The target is a ubiquitin Mut7-C domain-containing protein from Bacillota, possibly just one domain of it.

Target sequence: MLITIELKGQLIWCVDKKKTIPIETFEGNLKDLIILLRLPESEIGMILVNQKKEPLSYCVKDNDHIIIVPVVGGG

The starting binder is an antibody Fv: VH: QVQLQQSAAELARPGASVKMSCKASGYTFTKFEMHWVKQRPGQGLEWIGYIDPGDGDTEYNQNFKDKTTLTADKSSSTAYMQLNSLTSEDSAVYYCARSAPLQPFLYWGQGTLVTVSA VL: DIVLTQSPASLAVSLGQRATISCRASESDTDNSFFMMNWFQQTPGQPPKLLIYGAMFLKSGVPARFSGSGSGTDFSLNIHPMEEDDTAMYFCQQRRGDIYTFGGGTKLEIK

Co-folded model of the target and the binder:
């Protein structure tokens, strides 16, 4: 049971300085996932799951490839 | 399925060295840190250190820095731990454990028992 | 390096009741470093196994009667209802930078 998290831009500083994070036993939705990653919700612009934009209520599935994109600007 | 197969129990005398192995299968060996953990009989868990098999980088608990050497062989997907200058305090079960980011010690080997006796 | 202090060292709980195990870190989270409190279960003769990661996230396959909570320096593991299979040693564990630390352990038994 593996999901892959790809962090873009400044978000990598919030999670062990890694761009790509495998998570092997996760159960929950995207809101739970950003809590686990300790990412501030205000810093997230959008989340792509398997190349499709999804809301925070999306339930994560085995083999999902999740890209977390920061808000544009401000930096 | 991820599996960590550890080498057989060791019986050693004080002052000797032992080297044990942890053979990994079911994943890409170079992608994850391999950790080692000590447990003396009836006691808790002590983190020894880790090796990143991809680049050979190591980190040690300071209490083990002069006692242990961690190495890895990419071609055989095997991590090794050597214990030097053995004393009775080194008698324990030694586990290898593969970590993942945010989920440390996710998979464990079965343990290698080291017994140090005169 | 931090110290993780578990309490109690030993706990006996009747079937169906609540077991609570505490873990206190000697230092609180003081920077942007990622501090994760994890919980492990170990039955005799077996390696430990991960129960909870990220303070409150259950590893896949762990029963919902297990839960974790806490922040800063104070964390807890709850088991409710207590079942026969839950007799084991329990260890908290945290990473600070590249250094990993286990708590001293708690022996949990059926009363």
């Amino acid at each position: 049971m593996l999901i892959t998290i790809e962090l873009k831009g400044q978000l990598i500083w919030c999670v062990d300085k890694k761009k790509t994070i495998p998570i092997e036993t996760f159960e929950g939705n995207l809101k739970d996932l950003i809590i686990l990653l300790r990412l501030p919700e205000s810093e997230i612009g959008m989340i792509l799951v398997n190349q499709k934009k999804e809301p925070l209520s999306y339930c994560v599935k085995d083999n999902d490839h999740i890209i977390i994109v920061p808000v544009v600007g401000g930096g | 399925q991820v599996q960590l197969q550890q080498s057989a129990a060791e019986l050693a005398r004080p002052g000797a060295s032992v080297k044990m192995s942890c053979k990994a299968s079911g994943y890409t060996f170079t992608k994850f840190e391999m950790h080692w953990v000590k447990q003396r009989p009836g006691q808790g868990l002590e983190w020894i250190g880790y090796i990143d098999p991809g680049d050979g980088d190591t980190e040690y608990n300071q209490n083990f820095k002069d006692k242990t050497t961690l190495t890895a062989d990419k071609s055989s997907s095997t991590a090794y731990m050597q214990l030097n200058s053995l004393t009775s305090e080194d008698s324990a079960v030694y586990y290898c454990a593969r970590s993942a980011p945010l989920q440390p010690f996710l998979y464990w080997g079965q343990g290698t028992l080291v017994t140090v006796s005169a | 390096d931090i110290v993780l202090t578990q309490s109690p060292a030993s706990l006996a709980v009747s079937l169906g009741q609540r077991a609570t195990i505490s873990c206190r870190a000697s230092e609180s989270d003081t920077d942007n470093s990622f501090f994760m409190m994890n919980w492990f279960q170990q039955t005799p003769g077996q390696p430990p196994k991960l129960l909870i990661y990220g303070a409150m996230f259950l590893k896949s396959g762990v029963p919902a009667r297990f839960s974790g909570s806490g922040s800063g320096t104070d964390f807890s593991l709850n088991i409710h209802p207590m079942e026969e299979d839950d007799t084991a040693m329990y260890f908290c564990q945290q990473r600070r930078g590249d250094i990993y630390t286990f708590g001293g352990g708690t022996k949990l038994e059926i009363k």

The site spans a strand (Ile21 to Ile23), the polar loop after it (Glu24 to Glu27), a helical patch around Ile35 and Leu36, and the charged loop residues Asp16, Lys18 and Arg38. Binder residues are marked HC (heavy chain) or LC (light chain), and unmarked residues are the target's. Numbering is sequential along each chain.

All structures and binding effects here are computed, not measured in a laboratory. Each round mutates the running best, initially the starting design, and is compared with it.

## Round 1

HC Gln103 hydrogen-bonds to Thr25 and the Glu24 backbone, while LC Phe34 grazes Arg38. What do HC Q103Y and LC F34Y do?

Prediction: Binding is much weaker, with no reliable pose. Tyrosine may fit poorly where glutamine bonds, but either mutation could be responsible.

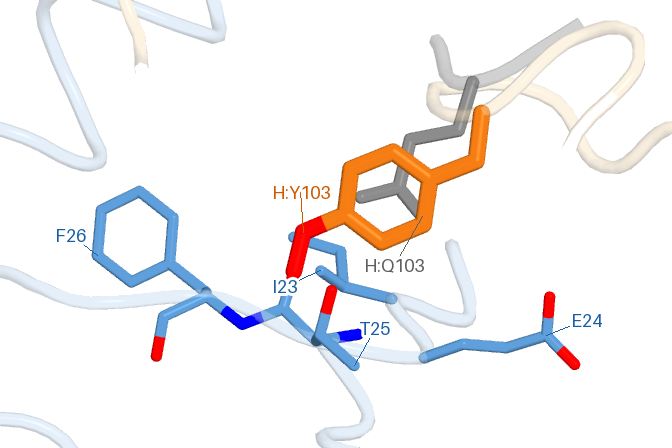
HC Q103Y near Glu24 and Thr25, with the old side chain gray, the new one orange and target residues blue. Throughout, dashed lines are the polar contacts of just the one model drawn; the text follows the consensus of the predictions, so the two can differ.

## Round 2

HC Arg98 forms a salt bridge with Glu24, LC Tyr53 lies against Leu36, and LC Lys59 against Thr25. How do HC R98N and LC Y53K/K59T fare?

Prediction: The set is computed to be strongly unfavorable, and its pose is uncertain. Removing the salt bridge and putting charge beside a leucine are both plausible costs.

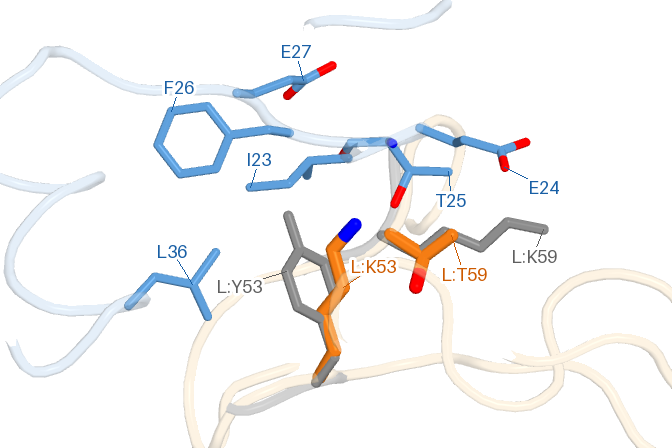
LC Y53K/K59T overlaid on the earlier pose, near Thr25 and Leu36.

## Round 3

HC Pro101 rests on Lys18, Ile21 and Pro22, and LC Met56 brushes Ile35. What follows from HC P101E and LC M56A?

Prediction: Binding weakens. HC Glu101 pairs with Lys18 but leaves Pro22, and LC Ala56 loses touch. The salt bridge from LC Arg95 to Asp16 also goes, suggesting a shifted interface.

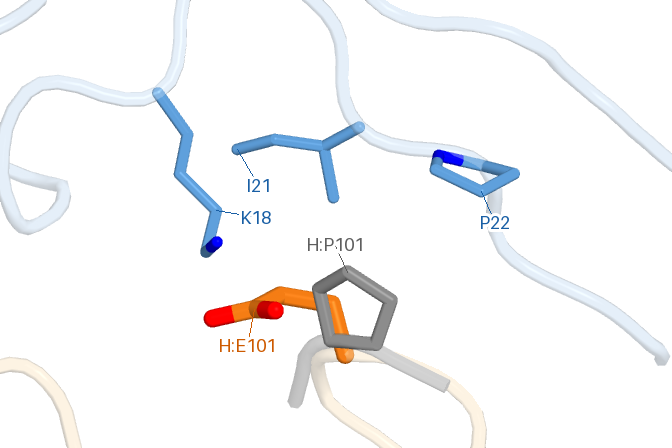
HC P101E beside Lys18, Ile21 and Pro22.

## Round 4

LC Phe35 skims Arg38, and LC Lys59 meets Thr25. What is the effect of LC F35M/K59G?

Prediction: Binding is about unchanged, and the running best stays. Neither new residue holds a contact, so both old side chains appear dispensable here.

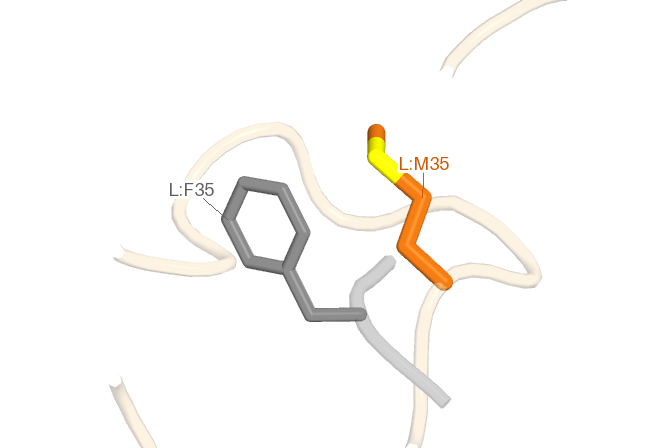
LC F35M, with no target residue near enough to draw.

## Round 5

HC Pro101 contacts Lys18, Ile21 and Pro22, while LC Asp98 has no lasting contact. What about HC P101E with LC D98Y?

Prediction: The pair is computed to be unfavorable. LC Tyr98 finds no partner, and HC Glu101 again gains the Lys18 salt bridge while leaving Pro22. The repetition suggests that proline's shape matters more than this charge pair.

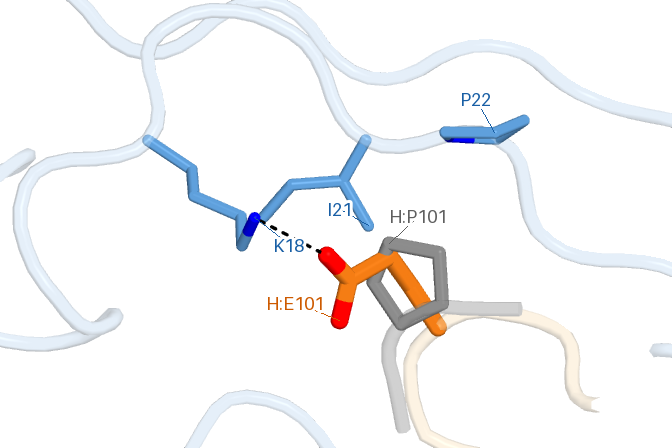
HC P101E with Lys18, Ile21 and Pro22.

## Round 6

LC Tyr53 touches Leu36, LC Lys59 touches Thr25, and LC Leu58 just reaches Thr25. How does LC Y53L/L58N/K59R compare?

Prediction: Binding is weaker. LC Leu53 and LC Arg59 keep their partners, while LC Asn58 has none. HC Tyr107 loses its hydrogen bond to Glu24, so the cost may be indirect.

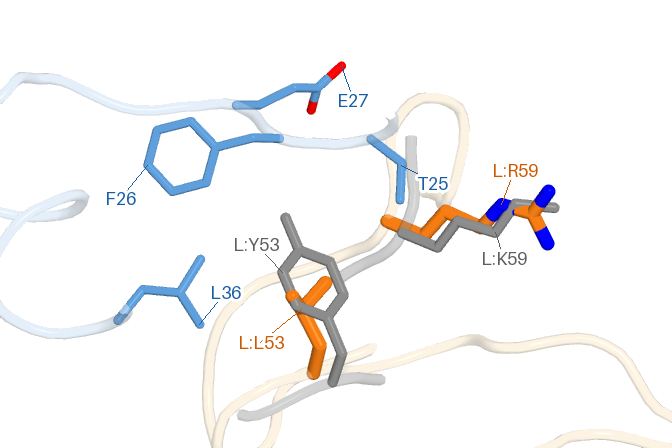
LC Y53L/K59R near Thr25, Phe26 and Leu36.

## Round 7

HC Tyr107 hydrogen-bonds to Glu24, LC Phe34 grazes Arg38, and LC Phe57 nestles among Phe26, Asp32, Ile35 and Leu36. What comes of HC Y107R and LC F34W/F57Y?

Prediction: Binding is weaker, and no dependable pose emerges. An added hydroxyl may suit the largely nonpolar patch poorly, though no contacts are available to support this.

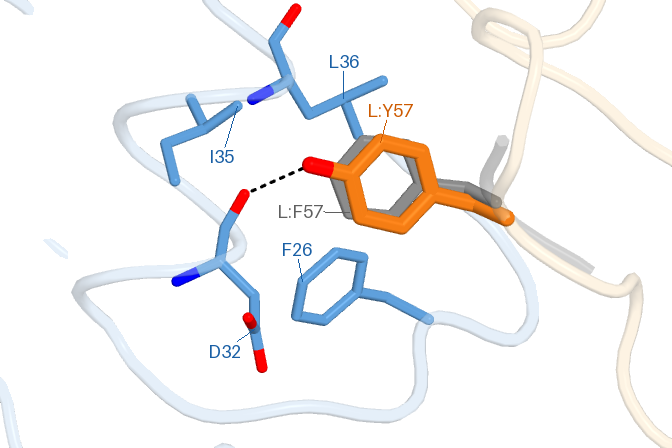
LC F57Y among Phe26, Asp32, Ile35 and Leu36.

## Round 8

HC Tyr107 bonds to Glu24, LC Tyr53 meets Leu36, and LC Ser60 bonds to Glu27 and the Thr25 backbone. What happens with HC Y107S and LC Y53A/S60G?

Prediction: The combination is computed to be unfavorable. All three smaller residues lose contact, and LC Phe57 leaves Phe26 and Asp32. Too little side chain probably remains to hold this face.

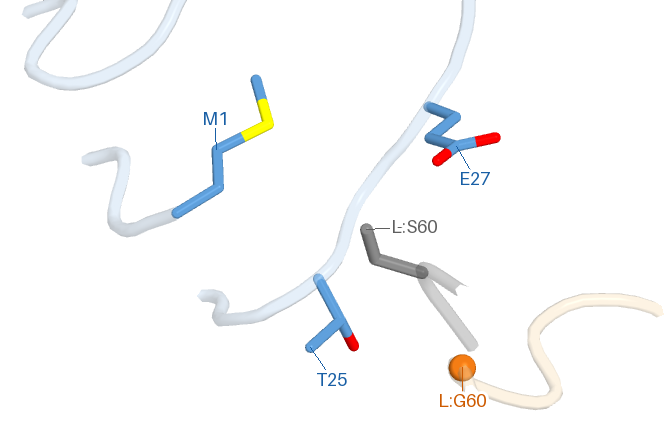
LC S60G near Thr25 and Glu27.

## Round 9

LC Phe34 lightly touches Arg38, and LC Tyr53 sits against Leu36. Where does LC F34Y/Y53R lead?

Prediction: Binding is far weaker, without a trustworthy pose. Charge beside Leu36 is a suspect, as in round 2, but so is LC F34Y, shared with round 1.

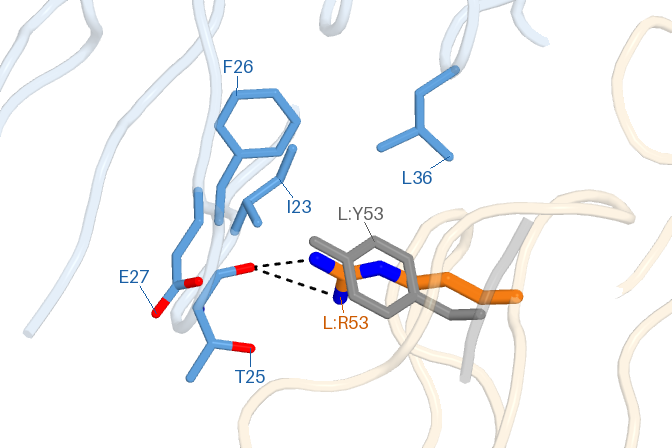
LC Y53R near Thr25, Phe26 and Leu36.

## Round 10

HC Ala100 just reaches Pro22 and Glu24, LC Phe35 skims Arg38, and LC Met37 has no lasting contact. What do HC A100L and LC F35T/M37F do?

Prediction: Binding is stronger, and this becomes the running best. HC Leu100 covers Pro22, Ile23 and Glu24, LC Thr35 hydrogen-bonds to Arg38, and LC Phe37 stays out of contact. LC Phe34 also gains a backbone bond to Asp16. Fuller packing and new hydrogen bonds probably share the credit.

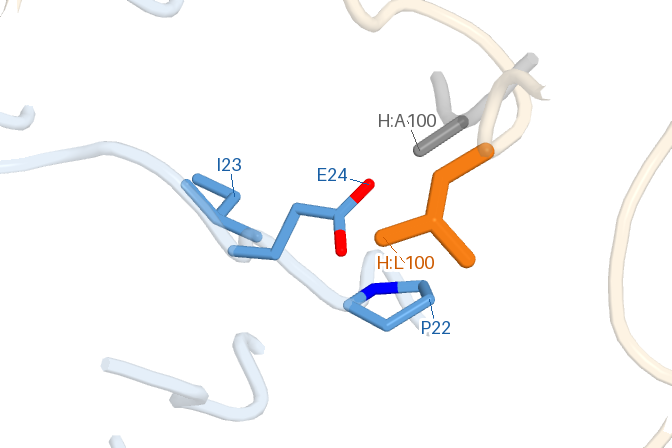
HC A100L beside Pro22, Ile23 and Glu24.

## Round 11

LC Phe57 contacts Phe26, Asp32, Ile35 and Leu36, while LC Ser60 now only brushes Glu27. How does LC F57L/S60K fare?

Prediction: The pair is computed to be unfavorable. LC Lys60 reaches Thr25 and Glu27, but LC Leu57 keeps only Phe26 and Leu36. Leucine likely covers the helix less well than a flat ring.

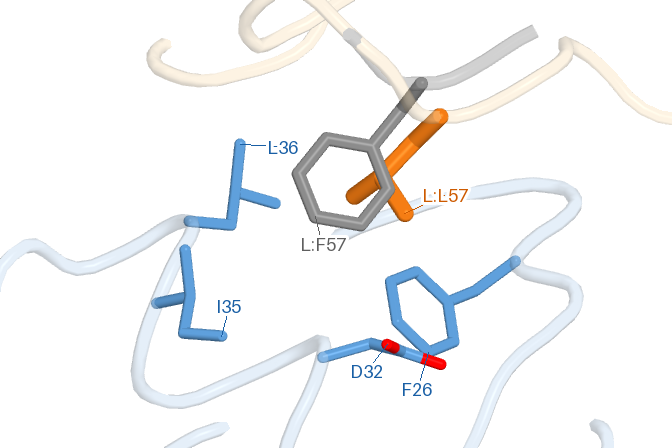
LC F57L among Phe26, Asp32, Ile35 and Leu36.

## Round 12

HC Pro104 rests on Thr25, and LC Thr35 bonds to Arg38. LC Tyr53 now contacts Thr25, Phe26 and Leu36 and bonds to the Thr25 backbone. What about HC P104L and LC T35E/Y53Q?

Prediction: Binding weakens. HC Leu104 loses contact, LC Gln53 only grazes Thr25 and Leu36, and LC Glu35 makes a backbone bond to Arg38 but no salt bridge. Lost packing around Thr25 is a likely cause.

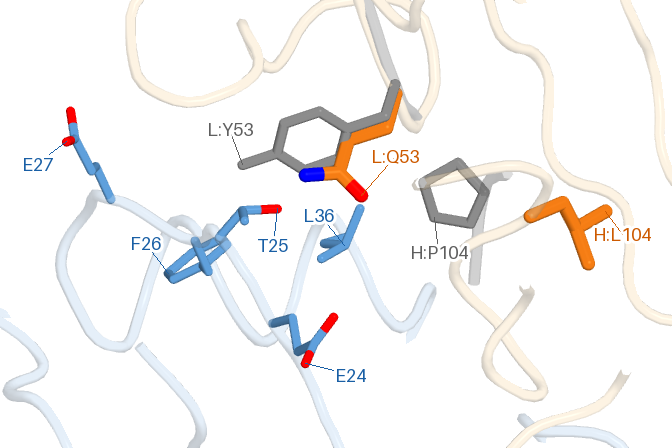
LC Y53Q and HC P104L near Thr25, Phe26 and Leu36.

## Round 13

Neither LC Arg95 nor LC Asp98 holds a contact in the running best. What is the effect of LC R95Y/D98N?

Prediction: The pair is computed to be favorable and is carried forward. Both new residues merely brush Lys18, which explains little. HC Gln103 gains bonds to the Pro22 and Glu24 backbone, so the benefit may come from a better seated HC loop.

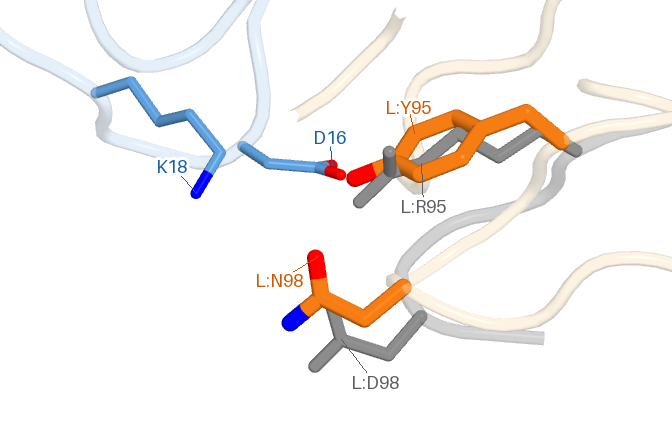
LC R95Y/D98N near Asp16 and Lys18.

## Round 14

HC Tyr107, LC Gly97 and LC Asn98 lightly touch Glu24, Asp16 and Lys18, respectively. What follows from HC Y107L and LC G97L/N98Y?

Prediction: Binding is weaker. Neither leucine holds a contact, LC Tyr98 skims Asp16, and HC Leu102 leaves Val15. Nonpolar bulk may offer little to these charged neighbors.

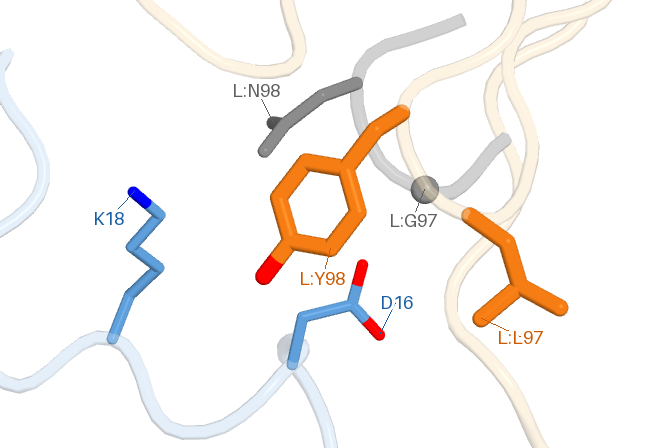
LC G97L/N98Y near Asp16 and Lys18.

## Round 15

HC Leu100 lies against Pro22 and Glu24, HC Gln103 bonds to their backbone, and LC Thr35 bonds to Arg38. How do HC L100G/Q103E and LC T35S compare?

Prediction: Binding is much weaker. HC Gly100 loses contact, and LC Ser35 only grazes Arg38. HC Glu103 still makes backbone bonds but brings negative charge close to Glu24. Repulsion probably compounds the lost contacts.

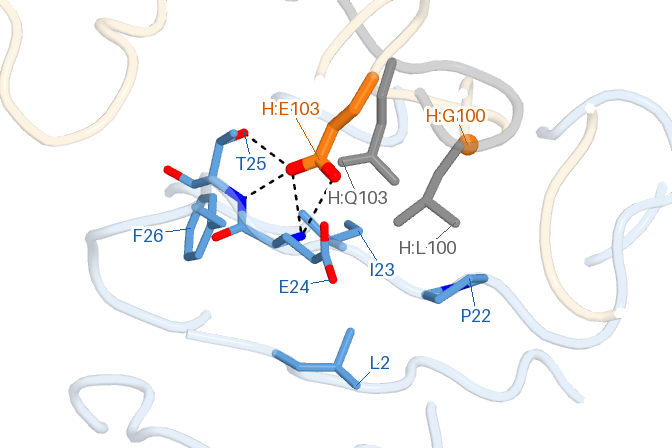
HC L100G/Q103E along Pro22, Ile23, Glu24 and Thr25.

## Round 16

HC Leu106 rests against Glu24 and Thr25, while HC Phe105 and LC Thr30 have no lasting contacts. What comes of HC F105L/L106T and LC T30S?

Prediction: The set is computed to be favorable and becomes the running best. HC Thr106 hydrogen-bonds to Thr25, and the other two remain out of contact. A small hydroxyl side chain plausibly suits this polar loop, although no mutation is tested alone.

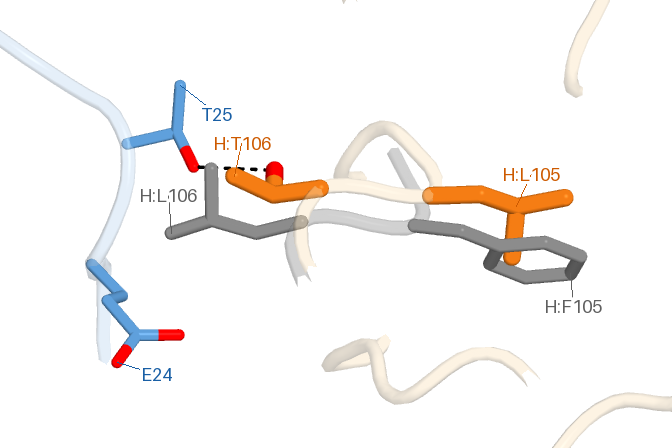
HC F105L/L106T near Glu24 and Thr25.

## Round 17

HC Phe32 brushes Glu24, LC Phe57 covers Asp32, Ile35 and Leu36, and LC Lys59 meets Thr25. What happens with HC F32L and LC F57Y/K59R?

Prediction: Binding is far weaker. HC Leu32 still brushes Glu24, but LC Tyr57 loses Ile35 and LC Arg59 loses Thr25. As in round 7, the hydroxyl may disturb the fit against the helix.

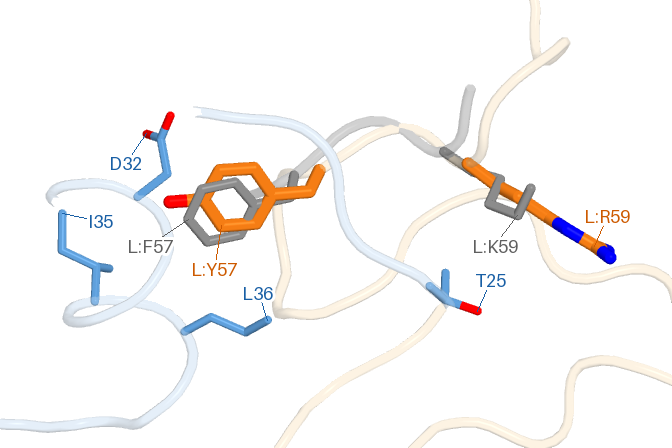
LC F57Y/K59R near Thr25, Asp32, Ile35 and Leu36.

## What the target wants

The best design overall comes from round 16 and carries HC A100L/F105L/L106T and LC T30S/F35T/M37F/R95Y/D98N. Its predicted binding is much stronger than the start's, with a confidently modelled interface.

Final sequence: VH: QVQLQQSAAELARPGASVKMSCKASGYTFTKFEMHWVKQRPGQGLEWIGYIDPGDGDTEYNQNFKDKTTLTADKSSSTAYMQLNSLTSEDSAVYYCARSLPLQPLTYWGQGTLVTVSA VL: DIVLTQSPASLAVSLGQRATISCRASESDSDNSFTMFNWFQQTPGQPPKLLIYGAMFLKSGVPARFSGSGSGTDFSLNIHPMEEDDTAMYFCQQYRGNIYTFGGGTKLEIK

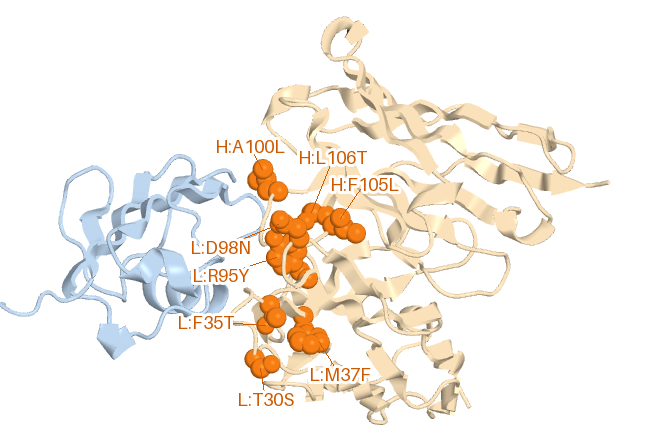
The final complex, with the target pale blue, the binder pale orange and side chains that differ from the start as orange spheres.

Along the strand and neighboring loops, the predictions favor nonpolar packing from HC Leu100, HC Pro101 and HC Leu102 against Pro22, Lys18 and Ile21. They favor a positive HC Arg98 opposite Glu24, a neutral amide at HC Gln103 to bond the target's backbone, and a small hydroxyl at HC Thr106 for Thr25.

Around Leu36 they favor the aromatic rings of LC Tyr53 and LC Phe57, since every variant replacing either is predicted to bind more weakly. Near Arg38 they favor LC Phe34 and LC Thr35, with neutral residues at LC 95 and 98 beside Lys18.

The predictions argue against glutamate at HC 101 or 103, positive charge at LC 53, tyrosine at LC 34 or 57, and trimming side chains that fill the interface. Because the mutations come in groups, each single-position preference remains an inference.